Scientist: The target is a PLAT domain-containing protein from Alphaproteobacteria: MPKLTSARITFQTGDDDKRKESSLDIAVRDKSDQLVARAVDSYGLFDNNTVNGPFDLEILDPVDISRVKMGGSLVLSWTPWAGGIGNTDEWHFSLALDLAFADGEHVAIQEDGLRLTAGQPTLTFGL

The starting minibinder is: QLMEAIFEAYLRGDKAEYLRLAKEFYPKAKESNLEYFFDTVGPMILKNAEKASREEQIKAFEKALDVVAAN

The two are predicted to dock like this:
């Protein structure tokens, strides 16, 4: 059974940047909500209208494709910069996630028009 | 010009021609990164540029491909 060999994510930032002080927790979970791959990093500044990546996620459990494709998720959590003007920091972006498996199969998603805010610091996507 | 030809091959879904031309333009790029762009990153880029002119779409495409090809 083909096992997960890599997980990569690329971001495109829109008109509201990701500040270097903010951090991301990027998790891929299987259909039983078990952690399969993860990265936690600030990644520095993602300036307006830039593409950043691909970033590798650490493979924690190289599950077969059926554990992920049938109900797995991408969970993207963000800790915004707290020292900003006013009371909120926001990041506007799109993402492209690719999961590659040993037999050459892939699970990939693209999501556009995304926003992470202090009021909504977590986004979840089905795989 | 070569970038425009890469873009046109991409738009028509000709992965083999896209790869052939992209390897010429980025001789140091790993083929797996060029494939990752074709299958996964490119759709994101063009969705975000869908209302832009063709010239702006090519610029956005090239900018993103430069980033992915460099990894």
């Amino acid at each position: 059974m083909p096992k997960l060999t890599s997980a990569r994510i690329t971001f495109q930032t829109g008109d509201d940047d990701k500040r270097k002080e903010s951090s991301l927790d990027i998790a891929v979970r299987d259909k039983s909500d078990q952690l399969v791959a993860r990265a936690v990093d600030s990644y520095g500044l993602f300036d307006n209208n830039t593409v950043n990546g691909p970033f590798d996620l650490e493979i924690l459990d190289p599950v077969d494709i059926s554990r992920v494709k049938m109900g797995g998720s991408l969970v993207l959590s963000w800790t915004p910069w707290a020292g900003g003007i006013g009371n909120t920091d926001e990041w506007h972006f799109s993402l492209a996630l690719d999961l590659a498996f040993a037999d050459g199969e892939h699970v990939a998603i693209q999501e556009d028009g995304l926003r992470l805010t202090a009021g909504q610091p977590t986004l979840t996507f089905g795989l | 010009q070569l970038m425009e030809a890469i873009f046109e091959a991409y738009l028509r879904g000709d992965k083999a021609e896209y790869l052939r031309l992209a390897k010429e333009f980025y001789p140091k790029a790993k083929e797996s990164n060029l494939e990752y762009f074709f299958d996964t990153v490119g759709p994101m880029i063009l969705k975000n540029a869908e209302k832009a002119s063709r010239e702006e779409q090519i610029k956005a495409f090239e900018k993103a491909l430069d980033v992915v090809a460099a990894n």

All structures and effects on binding here are computed predictions, not measurements.

Does the first round, V41L, M44L and N71R in the binder, weaken or strengthen binding?

Colleague: It greatly weakens predicted binding, so the starting design remains the reference, the best so far and the basis for each new variant. There, V41 and M44 in helix 4 lie against the target's strands, V41 on T10 and M44 across Q12, S94, L95, A96 and Q110. The binder's terminal N71 hydrogen-bonds to the backbone of target G53. The variant has no reliable placement, and no single substitution can be blamed.

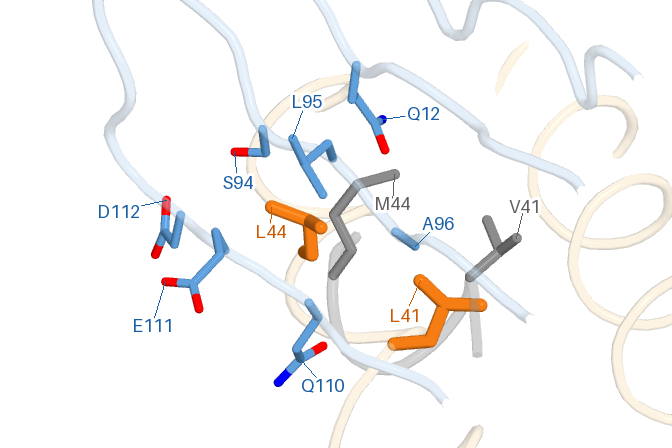
Binder M44L and V41L near target Q12, S94, A96 and Q110, with old side chains gray, new ones orange and target residues blue. Each close-up shows one of several predicted models, with close polar atoms joined by dashes; the text counts only contacts that most of the models share.

Scientist: What happens to binding with M44H, K63E and A64D?

Colleague: It likely drops sharply, and the fit becomes uncertain. Histidine replaces a flexible, nonpolar chain with a polar ring. In helix 5, K63 normally hydrogen-bonds to the backbone of target N49, while A64 meets target V51, a hydrophobic neighbor that may not suit aspartate.

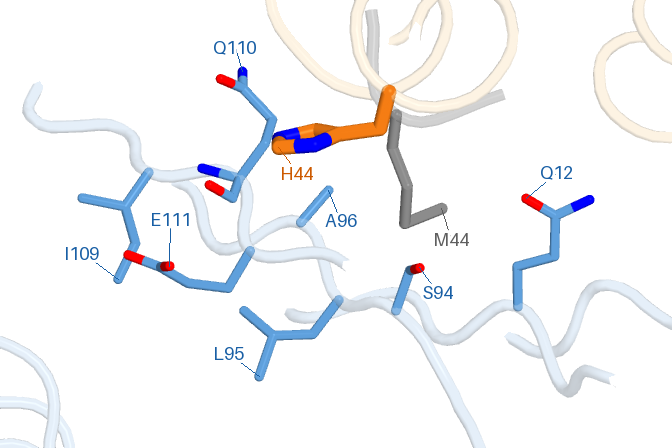
M44H, overlaid on the earlier pose, near target Q12, S94 and A96.

Scientist: Could Y36W and N48L cost the binder some grip?

Colleague: Yes, the predicted grip loosens greatly, leaving no dependable pose. In the reference, Y36 of helix 3 rests on target R8, P54 and D98 and hydrogen-bonds to T10 and the A96 backbone. Binder N48 hydrogen-bonds to target Q12 and S94. Leucine's side chain cannot make those bonds, and tryptophan may be too bulky.

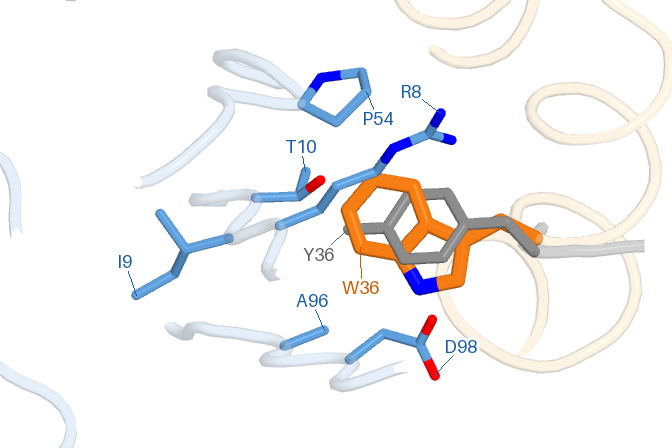
Y36W beside target R8, T10, P54 and D98.

Scientist: Is binding preserved, improved or reduced following V41L and M44V?

Colleague: Much reduced in the prediction, with the new contacts unresolved. Short, branched valine probably cannot span the strands as methionine does, although the larger leucine could also crowd target T10.

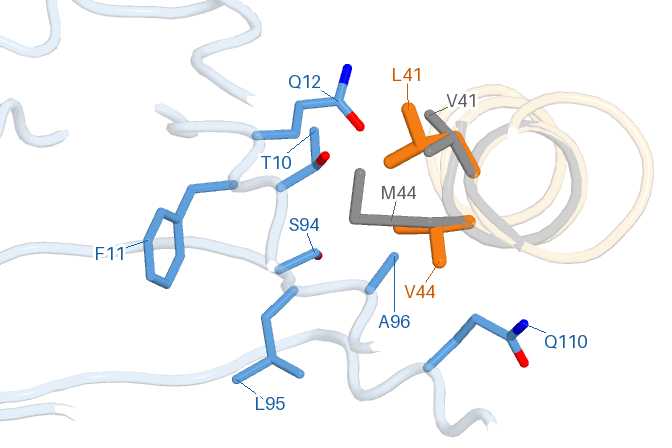
M44V and V41L, overlaid on the earlier pose, near target T10, Q12 and A96.

Scientist: Do V41G and M44R weaken or strengthen binding?

Colleague: They weaken modelled binding severely, and no clear arrangement emerges. Glycine removes the side chain touching target T10 and may destabilize the helix. Arginine has reach, but brings a charge to the uncharged patch under binder M44.

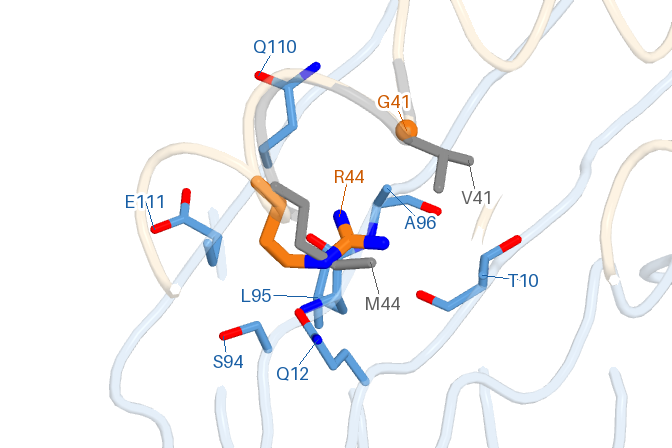
M44R and V41G, overlaid on the earlier pose, near target T10, S94 and A96.

Scientist: What happens in the M44L, K63R and V68L variant?

Colleague: Binding likely falls steeply, with no trustworthy pose. These look conservative: arginine keeps the charge, and binder V68 only grazes target P54. Every variant replacing M44 fares badly, which suggests its unbranched chain matters, though none changes it alone.

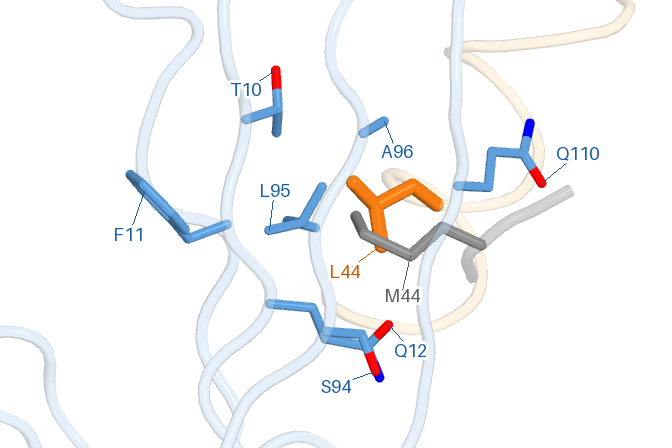
M44L among target Q12, S94, L95 and A96.

Scientist: Could T40P and K63E loosen the grip?

Colleague: No, the predicted grip tightens greatly, and this becomes the reference. Binder T40 touches target A96 and makes a backbone hydrogen bond to Q110. Proline gives up that bond but covers target A96, D98 and A108, and binder M44 now reaches target T10. The compact ring may suit this surface and steady the early part of helix 4. Binder E63 loses the bond to target N49, so proline is the likelier contributor, but the pair doesn't separate them.

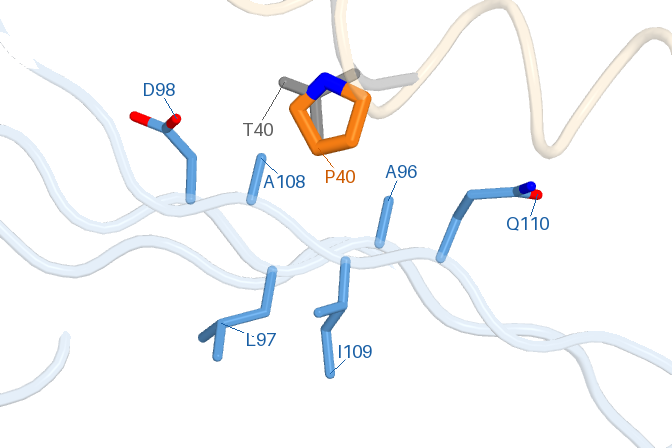
T40P beside target A96, D98, A108 and Q110.

Scientist: Is binding preserved, improved or reduced after P43V and A64T?

Colleague: Heavily reduced, by prediction. Binder P43 only brushes target Q110, as binder A64 does target V51, and the variant cannot be placed reliably. Such light contacts don't explain the loss.

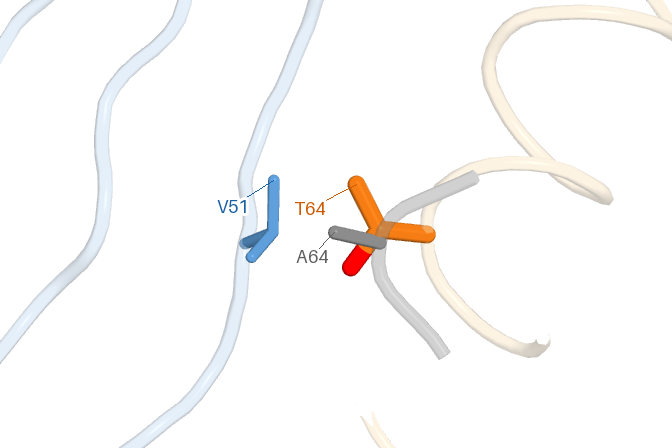
A64T next to target V51.

Scientist: Do Y36R and N48R strengthen binding or weaken it?

Colleague: They are predicted to weaken it greatly, leaving the pose in doubt. Binder Y36 hydrogen-bonds to target T10, and binder N48 to target Q12 and S94. Long arginines may overshoot those partners, and the one at 36 could be repelled by target R8.

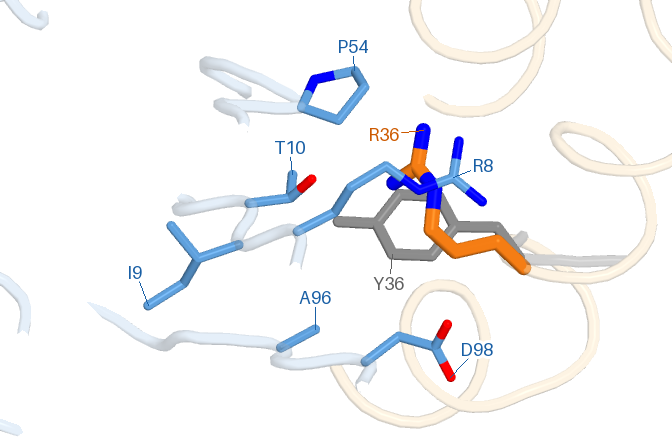
Y36R, overlaid on the earlier pose, near target R8, T10 and D98.

Scientist: What happens to binding with Y36S, I45R and V67A?

Colleague: It likely goes far down, without a settled pose. Serine is probably too small to cover target R8, P54 and D98. Arginine adds charge where binder I45 meets target Q12, and alanine shortens a side chain that only skims target V51 and G53.

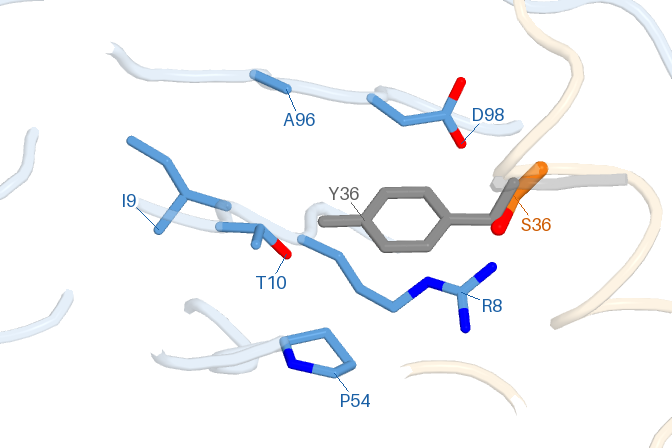
Y36S, overlaid on the earlier pose, near target R8, P54 and D98.

Scientist: Could Y36L, A64G and N71S cost some grip?

Colleague: No, the modelled grip tightens, and all three enter the reference. Leucine keeps the contacts with target R8, P54 and D98 without tyrosine's bonds to T10, so nonpolar coverage seems sufficient here. Binder G64 still grazes target V51, and binder S71 still rests on target P54. Binder I45 now settles against target V51. Which substitution drives the gain is unclear.

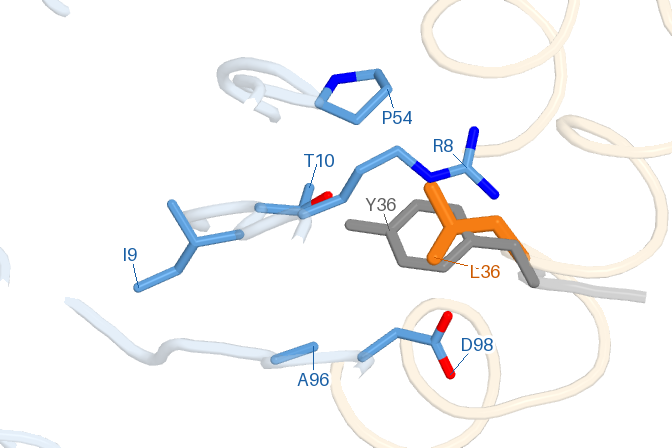
Y36L beside target R8, P54 and D98.

Scientist: Do I45L and V67D leave binding preserved, improved or reduced?

Colleague: Predicted binding is greatly reduced, and the placement is unreliable. Both original side chains lie against target V51. Aspartate would put a charge into that hydrophobic cluster, and leucine's different branching may also fit poorly.

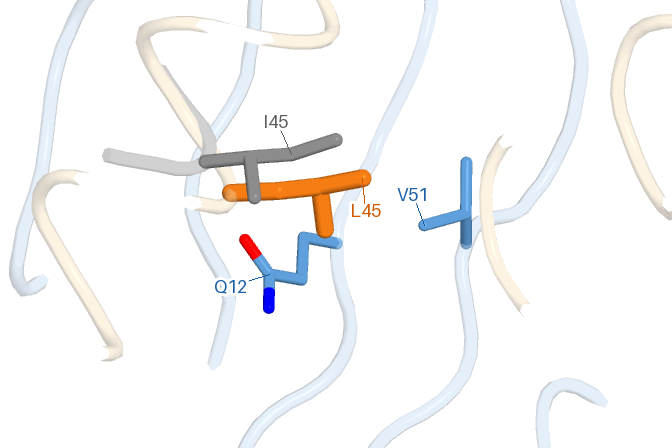
I45L near target Q12 and V51.

Scientist: Do F25R, P40L and G64A weaken or strengthen binding?

Colleague: Neither; computed binding is about steady, and the reference stays. Leucine covers target A96, D98 and A108 as proline does, alanine meets target V51, and position 25 makes no lasting contact. Binder K47 gains a salt bridge and N48 a hydrogen bond to target D112, while binder I45 picks up target Q12. However, binder M44 loses target T10 and F11, so the changes may cancel.

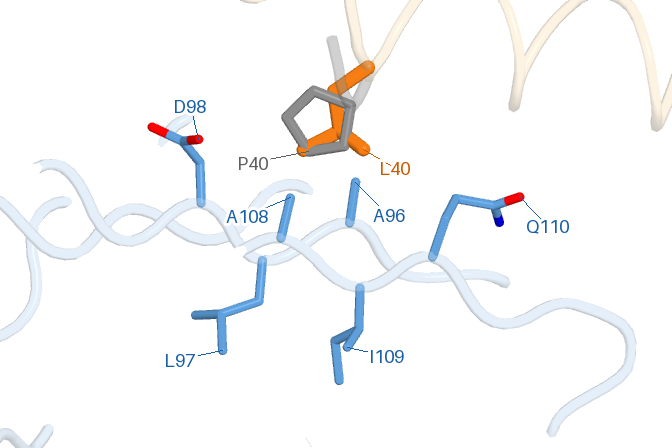
P40L beside target A96, D98 and A108.

Scientist: What happens with S32E, I45Y and V67F?

Colleague: Binding likely declines steeply, and the new contacts are uncertain. Two aromatic rings may overcrowd target V51, where isoleucine and valine fit. Binder S32 bonds to target R8 through its backbone, so glutamate's charge need not help there.

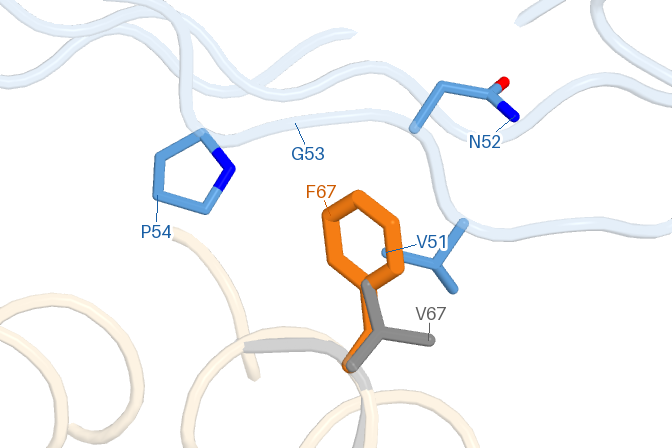
V67F, overlaid on the earlier pose, near target V51, G53 and P54.

Scientist: Could F25R and E63K cost the binder some of its hold?

Colleague: No, its predicted hold tightens, and both join the reference. Restoring lysine recovers the hydrogen bond to the backbone of target N49, which glutamate's side chain cannot donate. That plausibly helps. Position 25, in helix 2, has no stable target contact before or after, though an indirect effect is possible.

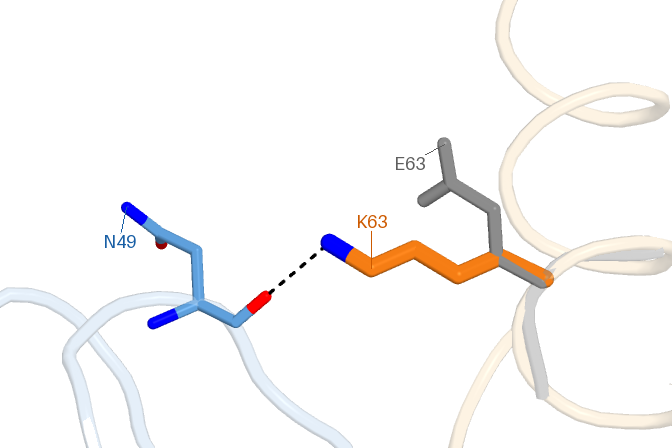
E63K next to target N49.

Scientist: Is binding preserved, improved or reduced following N33Q, P43L and N48H?

Colleague: It is expected to be much reduced, with no convincing pose. Binder N33 hydrogen-bonds to target R8, and binder N48 to target Q12 and S94. Their replacements remain polar, but altered length and shape may misalign those bonds. Losing proline near target Q110 could also contribute.

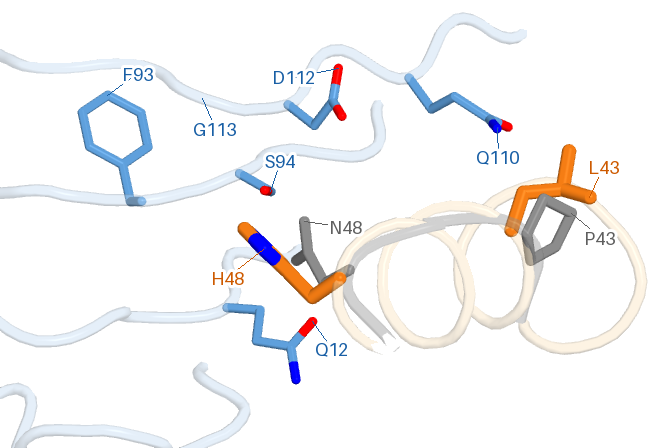
N48H and P43L, overlaid on the earlier pose, near target Q12, S94 and Q110.

Scientist: Do P40K and P43M weaken or strengthen binding?

Colleague: They weaken it greatly in the prediction. Lysine keeps target A108 but loses A96 and D98. Binder S32 loses its bond to target R8, and binder M44 leaves target F11. Gains elsewhere apparently cannot compensate: binder M43 and V68 meet target Q110 and P54 respectively, and binder S71 bonds to the backbone of target G53.

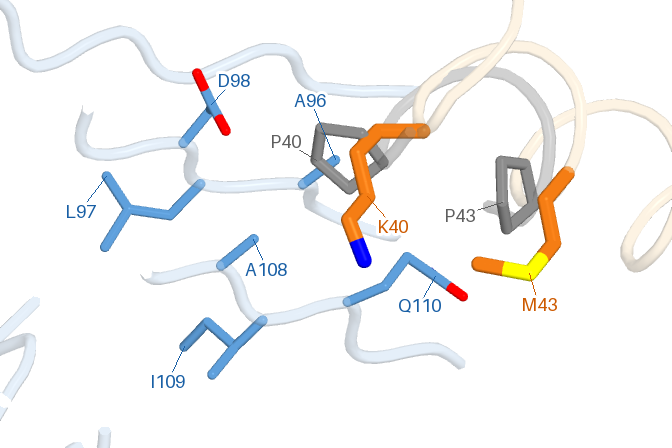
P40K and P43M near target A96, D98, A108 and Q110.

Scientist: What happens to binding with P40V and P43K?

Colleague: It likely goes down, so the reference stands. Valine keeps target D98 and A108 but misses A96, while lysine only brushes Q110. Binder S32 again loses its bond, and V68 and S71 make the same gains. Retaining more coverage at 40 may explain the milder loss.

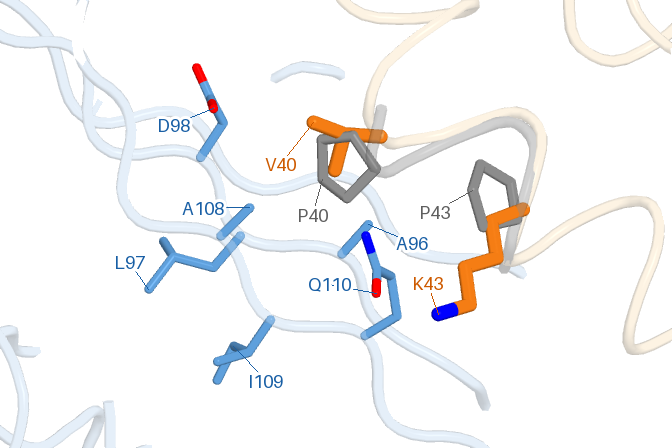
P40V and P43K near target A96, D98, A108 and Q110.

Scientist: Which design is best overall?

Colleague: The reference carrying F25R, Y36L, T40P, A64G and N71S, with K63 restored. It has a confidently modelled interface and is predicted to bind far better than the start: QLMEAIFEAYLRGDKAEYLRLAKERYPKAKESNLELFFDPVGPMILKNAEKASREEQIKAFEKGLDVVAAS

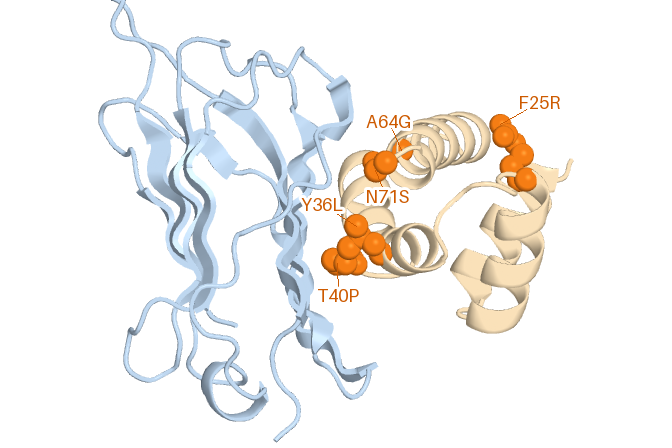
The final complex, with the target pale blue, the binder pale orange and side chains differing from the start as orange spheres.

Scientist: What does this target want from a binder?

Colleague: The predictions favor nonpolar side chains fitted across its strands. Methionine at 44 spans target T10 to Q12 and S94 to A96. Leucine at 36 covers target R8, P54 and D98, and proline at 40, or possibly leucine, covers target A96, D98 and A108. Valine at 41 meets target T10, while isoleucine at 45 and valine at 67 share target V51.

Around these, they favor hydrogen bonds from binder N33 and the S32 backbone to target R8, binder N48 to target Q12 and S94, and binder K63 to the backbone of target N49.

They disfavor replacing binder V41, P43, M44 or N48, losing coverage at 40, and placing charges or aromatic rings against target V51. Because every round combines substitutions, each preference remains an inference.